A minibinder against a DUF4304 domain-containing protein

The surface we are looking at belongs to a DUF4304 domain-containing protein from Agathobacter rectalis. It takes in a short helix, several loops and parts of neighbouring strands, and a 65-residue minibinder covers it with two helices and a leading loop.

The target sequence: MIMKFLLKYGYEFGMNSSPQGEMGFTKIYYHNGSEVLWVTINPNTYKAHFYNEYDCGGLLNKWTVYIPKSIRYDEDAFISWLKEQIYGE

The starting binder: PPHYLSIRQLTQAYLILAGVMIDQLDALPDDEGGEAEREEIREDLAILRYAFVRAVEKQIARENQ

This is the structural model for those sequences.
């Protein structure tokens, strides 16, 4: 189950990366010193919500990706997939 | 900027997420395959409860500053 992977990788319950109140586990990633990427993962829907904004508060981009079923029980596969979504490797 | 949930919002989010998992648990068949899935969902509920308690503690600490 992906929740234990998320806790191990520094995700926290109780932050919200979206004004719409997306529910789940959230981690903040910093880019370029002036941009922030929020990733909120809902463990019930298996959706990863990405919210990229300027540090000063302007929305830059947002998108949603479905977590592939094949990686949900394999920590290495899940983390590799997640890094690919965040860093584009 | 970070959008921290209030304790009321945290509780609501926890109850929604946990409620779905409890419904899944109650819907599983009473056989060997269903028992393996029930154990996985019970572990997930335990993890979610832990994460919720941690989030509440952190929010109380923030509000006391």

The binder's loop lies along the target's Gly14 to Asn16, making backbone hydrogen bonds. Its first helix rests on target Phe13, Met23 and Asn44, and its second on Met3, Leu7, Phe25 and Phe13 again. Every structure and outcome here is inferred by computer modelling, not measured. Each step alters the binder and is compared with the running best, initially the starting design.

We begin with p.Pro1Arg and p.Tyr14Val. Scoring the pair suggests unchanged binding, so we keep the starting design. The proline only grazes the target, whereas arginine hydrogen-bonds to target Glu53 and the Cys56 backbone. Valine, like tyrosine, rests on target Phe13. Elsewhere, binder Glu40 loses its hydrogen bond to target Tyr73, so gains and losses may cancel.

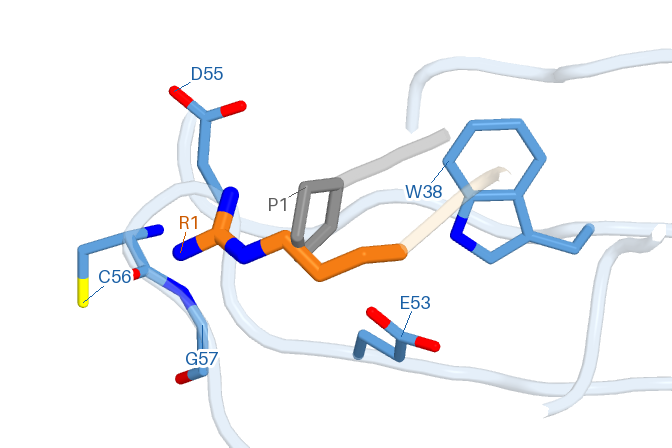
Close-up of p.Pro1Arg near target Glu53 and Cys56, with the old side chain gray, the new one orange and target residues blue. Only one of the repeated predictions is pictured each time, with dashes for its possible hydrogen bonds; the discussion ignores those that don't recur across predictions.

Following p.Tyr4Phe and p.Glu40Tyr, the complex shows much the same predicted binding, and neither is adopted. Phenylalanine lies against target Met15 as tyrosine does, suggesting that the hydroxyl adds little. In the second helix, Tyr40 trades glutamate's bond to target Tyr73 for contact with Met1, so that bond looks replaceable.

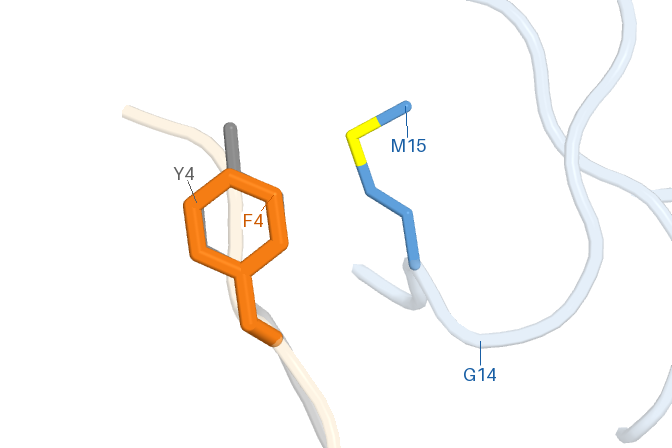
p.Tyr4Phe beside target Gly14 and Met15.

For the variant with p.Pro2Lys and p.Leu17Tyr, predicted affinity declines, and we move on without it. Lysine keeps proline's contact with target Trp38. In the first helix, Leu17 sits against target Phe13 and Asn44; tyrosine reaches further, bonding to the backbone of Met23 and Gly24. But binder Ile16 comes off target Met23, so the long ring may win its contacts at a neighbour's expense.

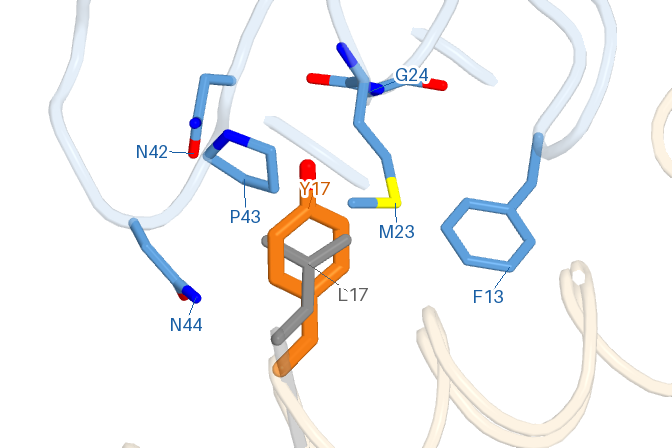
p.Leu17Tyr among target Phe13, Met23, Gly24 and Asn44.

What p.Leu5Ile and p.Ala51Glu do to predicted binding is reduce it, so both are dropped. Isoleucine stays against target Gly14 but lacks leucine's backbone hydrogen bond to it. Ala51 faces target Phe25, and glutamate puts a charge against both that ring and Leu7. Shedding water to enter such an oily spot is a plausible cost.

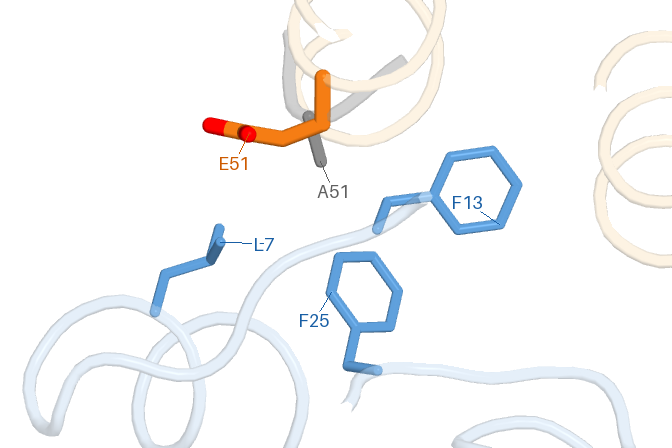
p.Ala51Glu with target Leu7, Phe13 and Phe25.

Scoring p.Leu17Tyr with p.Ile47Ser suggests far poorer binding, and the running best stands. Tyrosine again bonds to the target's Met23 backbone, and binder Ile16 again loses contact. Ile47 covers target Met3 and Lys4, while the small serine only brushes Leu7. That lost cover may explain why this pair fares worse than the earlier one containing Tyr17.

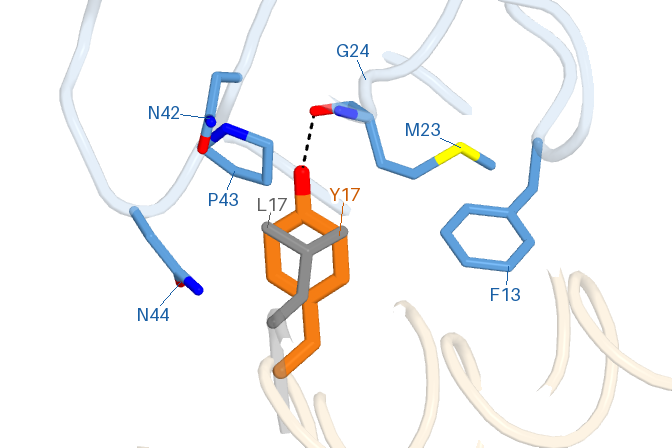
p.Leu17Tyr with target Phe13, Met23, Pro43 and Asn44.

Following p.Pro1Phe and p.His3Gln, modelled binding is about the same, and we keep neither. Phenylalanine, like proline, hardly meets target Glu53. Glutamine preserves histidine's hydrogen bond with target Asn16, which makes sense: it runs from backbone to backbone and needs no particular side chain.

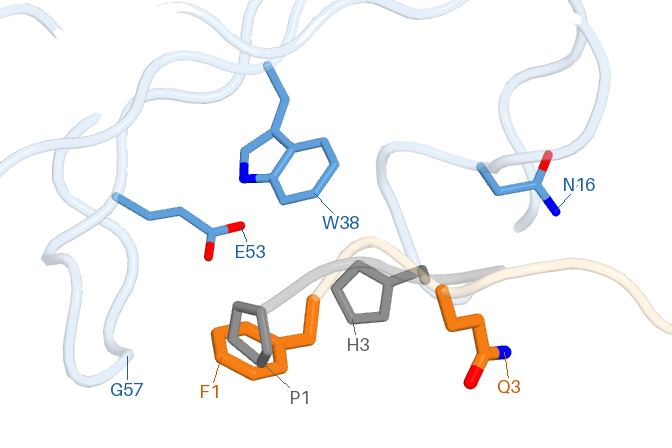
p.His3Gln and p.Pro1Phe near target Asn16, Trp38 and Glu53.

With p.Leu10Tyr and p.Phe52Val, predicted affinity falls, and the pair is set aside. Leu10, in the first helix, touches target Phe13 and Gly14, but tyrosine keeps only Phe13. Valine still reaches Phe13 from the second helix. Meanwhile the binder's loop loses both backbone bonds and its contact with target Met15, perhaps because the larger ring pushes it away.

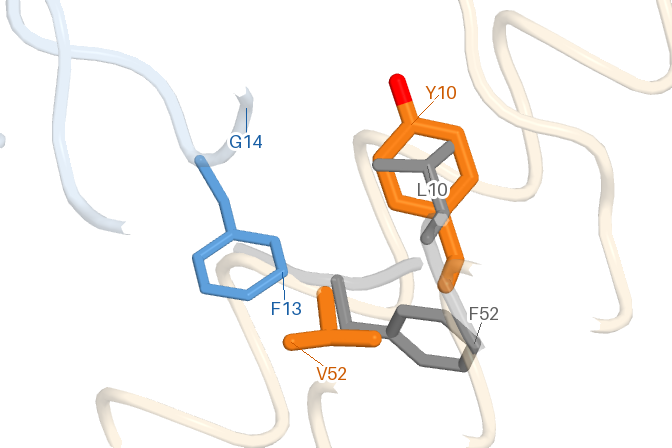
p.Leu10Tyr and p.Phe52Val around target Phe13 and Gly14.

What p.Glu40Leu and p.Asp44Ile do to computed binding is cut it sharply, so we discard them. Leucine gives up the bond to target Tyr73 and scarcely reaches Met1. Isoleucine keeps aspartate's contact with target Met3 and adds Met1. The contacts alone don't explain so large a drop, though two acidic side chains have become hydrophobic beside the target's polar amino terminus.

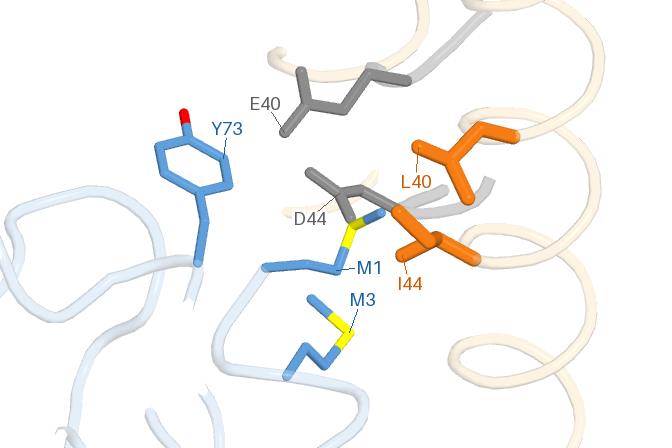
p.Asp44Ile and p.Glu40Leu near target Met1, Met3 and Tyr73.

Scoring p.Leu10Phe and p.Met21Leu suggests poorer binding, and nothing carries forward. Phenylalanine keeps leucine's contact with target Gly14 but loses Phe13, so neither ring tried here touches both. Further along the first helix, Met21 rests on target Met3, which the shorter leucine only skims. Either loss could contribute.

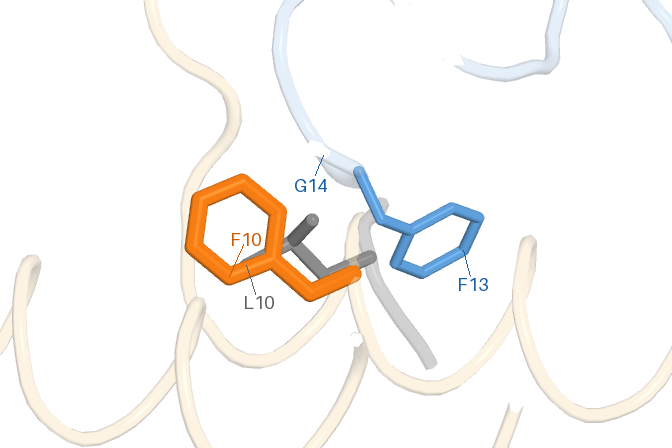
p.Leu10Phe beside target Phe13 and Gly14.

Following p.Pro1Ser and p.Ile47Thr, the complex shows improved predicted binding, and this becomes the running best. Serine, like proline, makes only glancing contact, now with target Trp38. Threonine retains isoleucine's contacts with target Met3 and Lys4, and binder Ala51 gains Leu7, although the loop's backbone bond to target Gly14 goes. Threonine is branched like isoleucine, but smaller and more polar, which may suit a spot between methionine and lysine. We cannot separate the two substitutions' contributions.

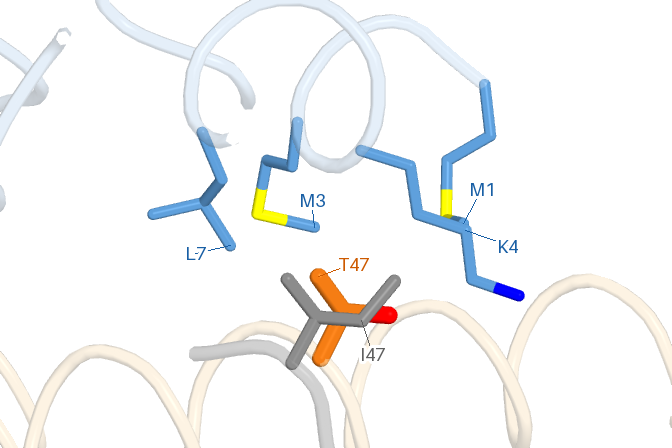
p.Ile47Thr among target Met1, Met3, Lys4 and Leu7.

For p.Gln12Ala with p.Glu43Asp, predicted affinity holds steady, so the running best stays. Neither glutamine nor alanine at position 12 has a lasting target contact. Nor does Glu43, but aspartate forms a salt bridge with target Lys4. A charge pair at the rim competes with water, which may be why no gain appears.

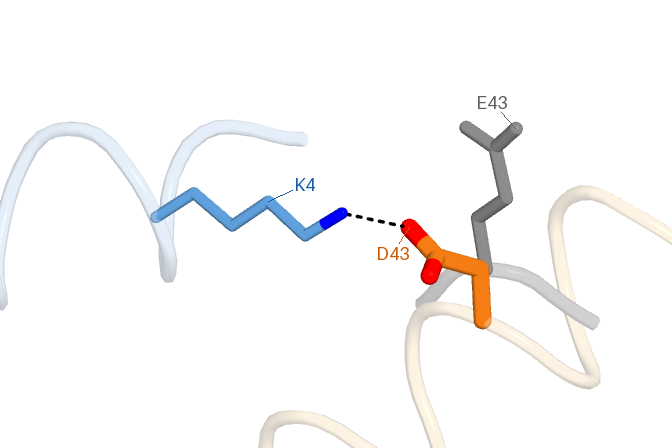
p.Glu43Asp and target Lys4.

What p.Leu48Phe and p.Ala55Leu do to predicted binding is greatly reduce it, and both are rejected. In the second helix, Leu48 nestles against target Met3, Phe13 and Phe25, while Ala55 meets Phe13. The variant cannot be placed reliably, so we have no new contacts to read. Enlarging both residues probably overfills a close-fitting surface.

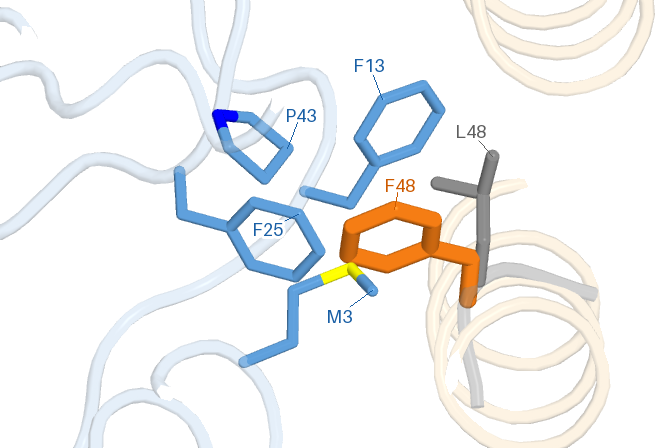
p.Leu48Phe, laid onto the earlier design's pose, with target Met3, Phe13 and Phe25.

Scoring p.Leu17His and p.Asp44Asn suggests little change in binding, and we take neither. Histidine loses leucine's packing on target Met23 and Asn44, but keeps Phe13, touches Pro43 and adds a hydrogen bond to Asn44. The binder's new asparagine stays on target Met3 and bonds to the Met1 backbone. Binder Ile16 leaves target Met23 here too, so that loss need not be costly, perhaps because the new bonds compensate.

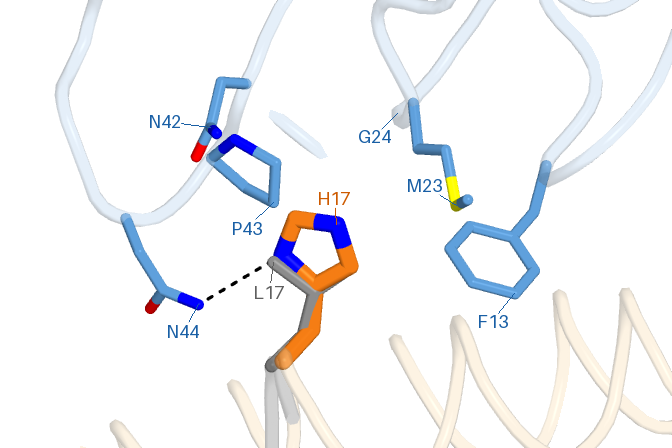
p.Leu17His with target Phe13, Pro43 and Asn44.

Following p.Leu5His and p.Ala13Tyr, modelled binding is impaired, and the pair is left behind. Histidine restores the backbone bond to target Gly14 but loses leucine's contact with Asn16. In the first helix, tyrosine keeps alanine's contact with target Met23 and extends to Phe13, which binder Leu48 no longer touches. Crowding is possible, but these contacts offer no clear cause.

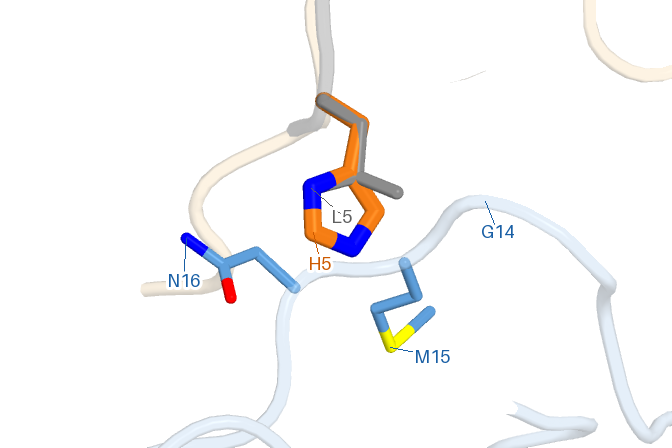
p.Leu5His along target Gly14, Met15 and Asn16.

For p.Leu17Ala with p.Asp44Ile, predicted affinity declines steeply, and the running best is retained. Leucine spans target Phe13, Met23 and Asn44, whereas alanine just grazes Met23, and binder Ile16 and Val20 lose their contacts too. Isoleucine shifts from target Met3 to Met1. A hollow under the first helix is one likely cost, although Ile44 has accompanied a large drop before.

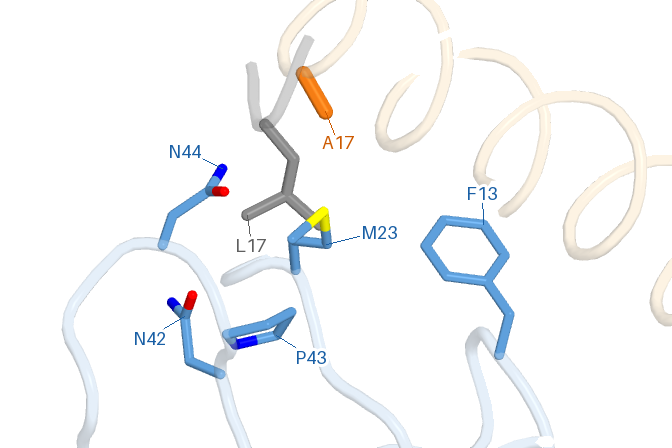
p.Leu17Ala facing target Phe13, Met23 and Asn44.

What p.Ser1Thr and p.Asp44Ile do to predicted binding is lower it drastically, so neither is kept. Beforehand, serine brushes target Trp38 and aspartate rests on Met3; afterwards, there is no trustworthy arrangement to inspect. Position 1 has tolerated very different residues, while Ile44 accompanies large drops with three different partners. I infer that isoleucine is the problem.

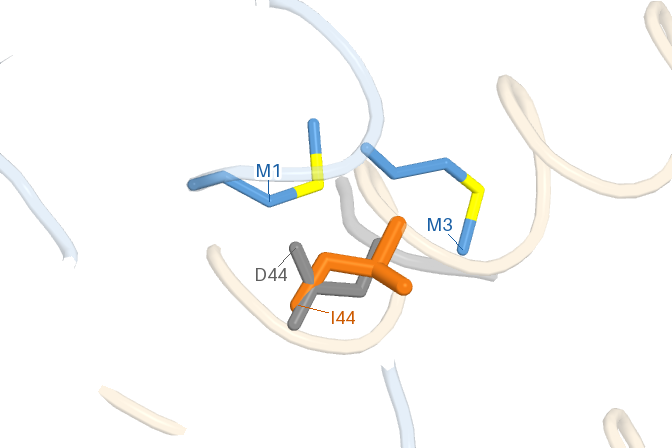
p.Asp44Ile near target Met1 and Met3.

Scoring p.Ala13Arg and p.Met21Phe suggests better binding, and both enter the running best. Arginine keeps alanine's contact with target Met23 and hydrogen-bonds to the backbone of Pro19, Gly21 and Glu22. Its long, flexible side chain ends in several donors, well suited to a loop's carbonyl oxygens. Phenylalanine keeps methionine's contact with target Met3 and adds Pro43. The binder's loop also regains its bond to target Gly14, and His3 settles against target Ser18 and Pro19. Either substitution, or both, may drive the gain.

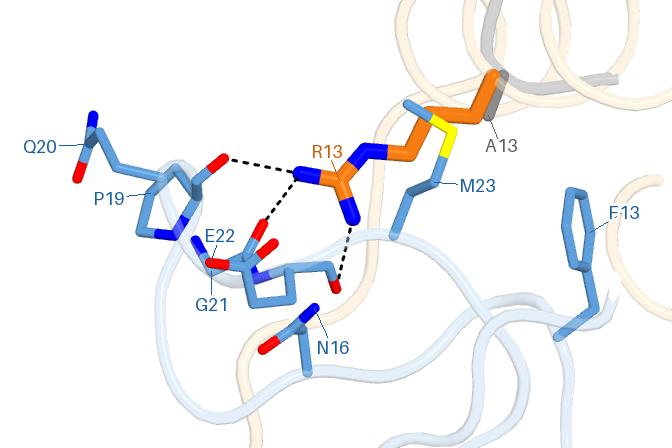
p.Ala13Arg with target Pro19, Gly21, Glu22 and Met23.

Following p.Glu43Asp and p.Asp44Asn, the complex shows weaker predicted binding, and we decline the pair. Asp43 again turns slight contact with target Lys4 into a salt bridge. Binder Asp44 already bonds to the target's Met1 backbone and touches Met3, so asparagine adds nothing new. Far away, binder Pro2 loses target Met15 and Trp38. Each substitution appeared earlier in a neutral pair, and the local contacts don't account for this decline.

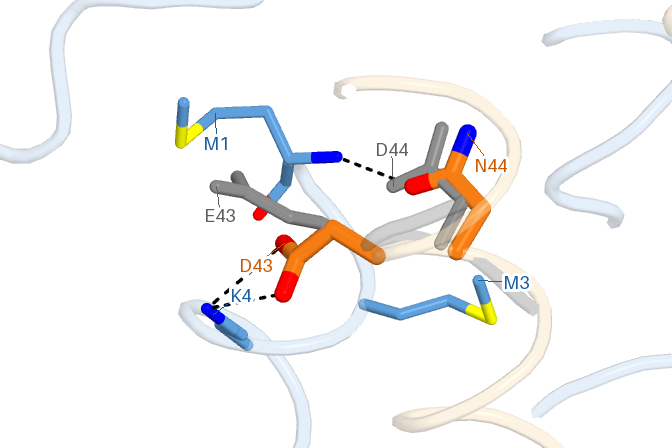
p.Asp44Asn and p.Glu43Asp with target Met1, Met3 and Lys4.

With p.Leu48Phe and p.Ala55Leu on this newer background, predicted affinity plunges, and the running best is unchanged. Leu48 starts against target Met3 and Phe25, and Ala55 against Phe13, but the variant again has no dependable placement. The repeat supports overcrowding, without telling us which residue is responsible.

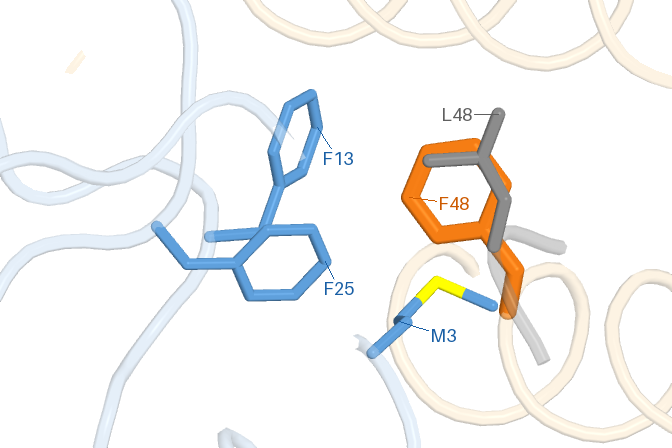
p.Leu48Phe with target Met3, Phe13 and Phe25.

The overall best therefore carries p.Pro1Ser, p.Ala13Arg, p.Met21Phe and p.Ile47Thr. Its interface is modelled with confidence, and its predicted binding is far better than the starting design's.

Its sequence: SPHYLSIRQLTQRYLILAGVFIDQLDALPDDEGGEAEREEIREDLATLRYAFVRAVEKQIARENQ

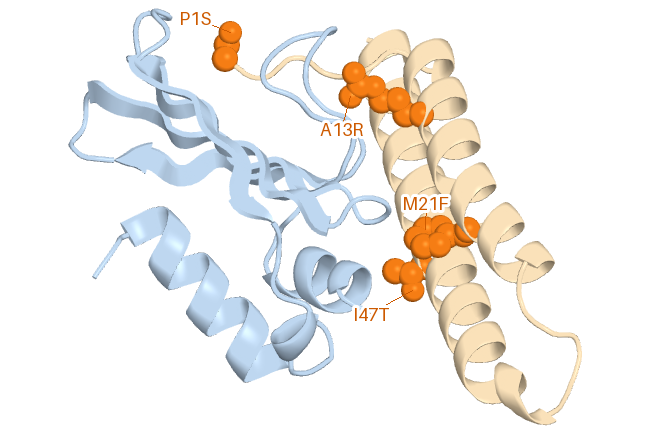
The whole final complex, with the target pale blue, the binder pale orange and side chains that differ from the start as orange spheres.

So what does this target want? The predictions favor a closely fitted hydrophobic centre over its Phe13, Met3 and Phe25, with binder leucines at 10, 17 and 48, alanines at 51 and 55, and rings at 14 and 52. The binder's loop should lie along target Gly14 to Asn16, pairing backbone with backbone through positions 3 and 5, while Pro2 and Tyr4 cover target Met15.

Around that centre, the predictions favor arginine at binder position 13 to reach the target's loop backbone, phenylalanine at 21 to span its Met3 and Pro43, threonine at 47, and a small polar residue, preferably aspartate, at 44. Positions 1 and 12 appear permissive. Since substitutions came in pairs, these preferences remain inferences.

The predictions argue against isoleucine at 44, enlarging 48 and 55 together, rings at 10, tyrosine or alanine at 17, serine at 47 and a charge at 51. Above all, they favor keeping the existing fit intact, since an extra hydrogen bond or salt bridge is no guarantee of better predicted binding.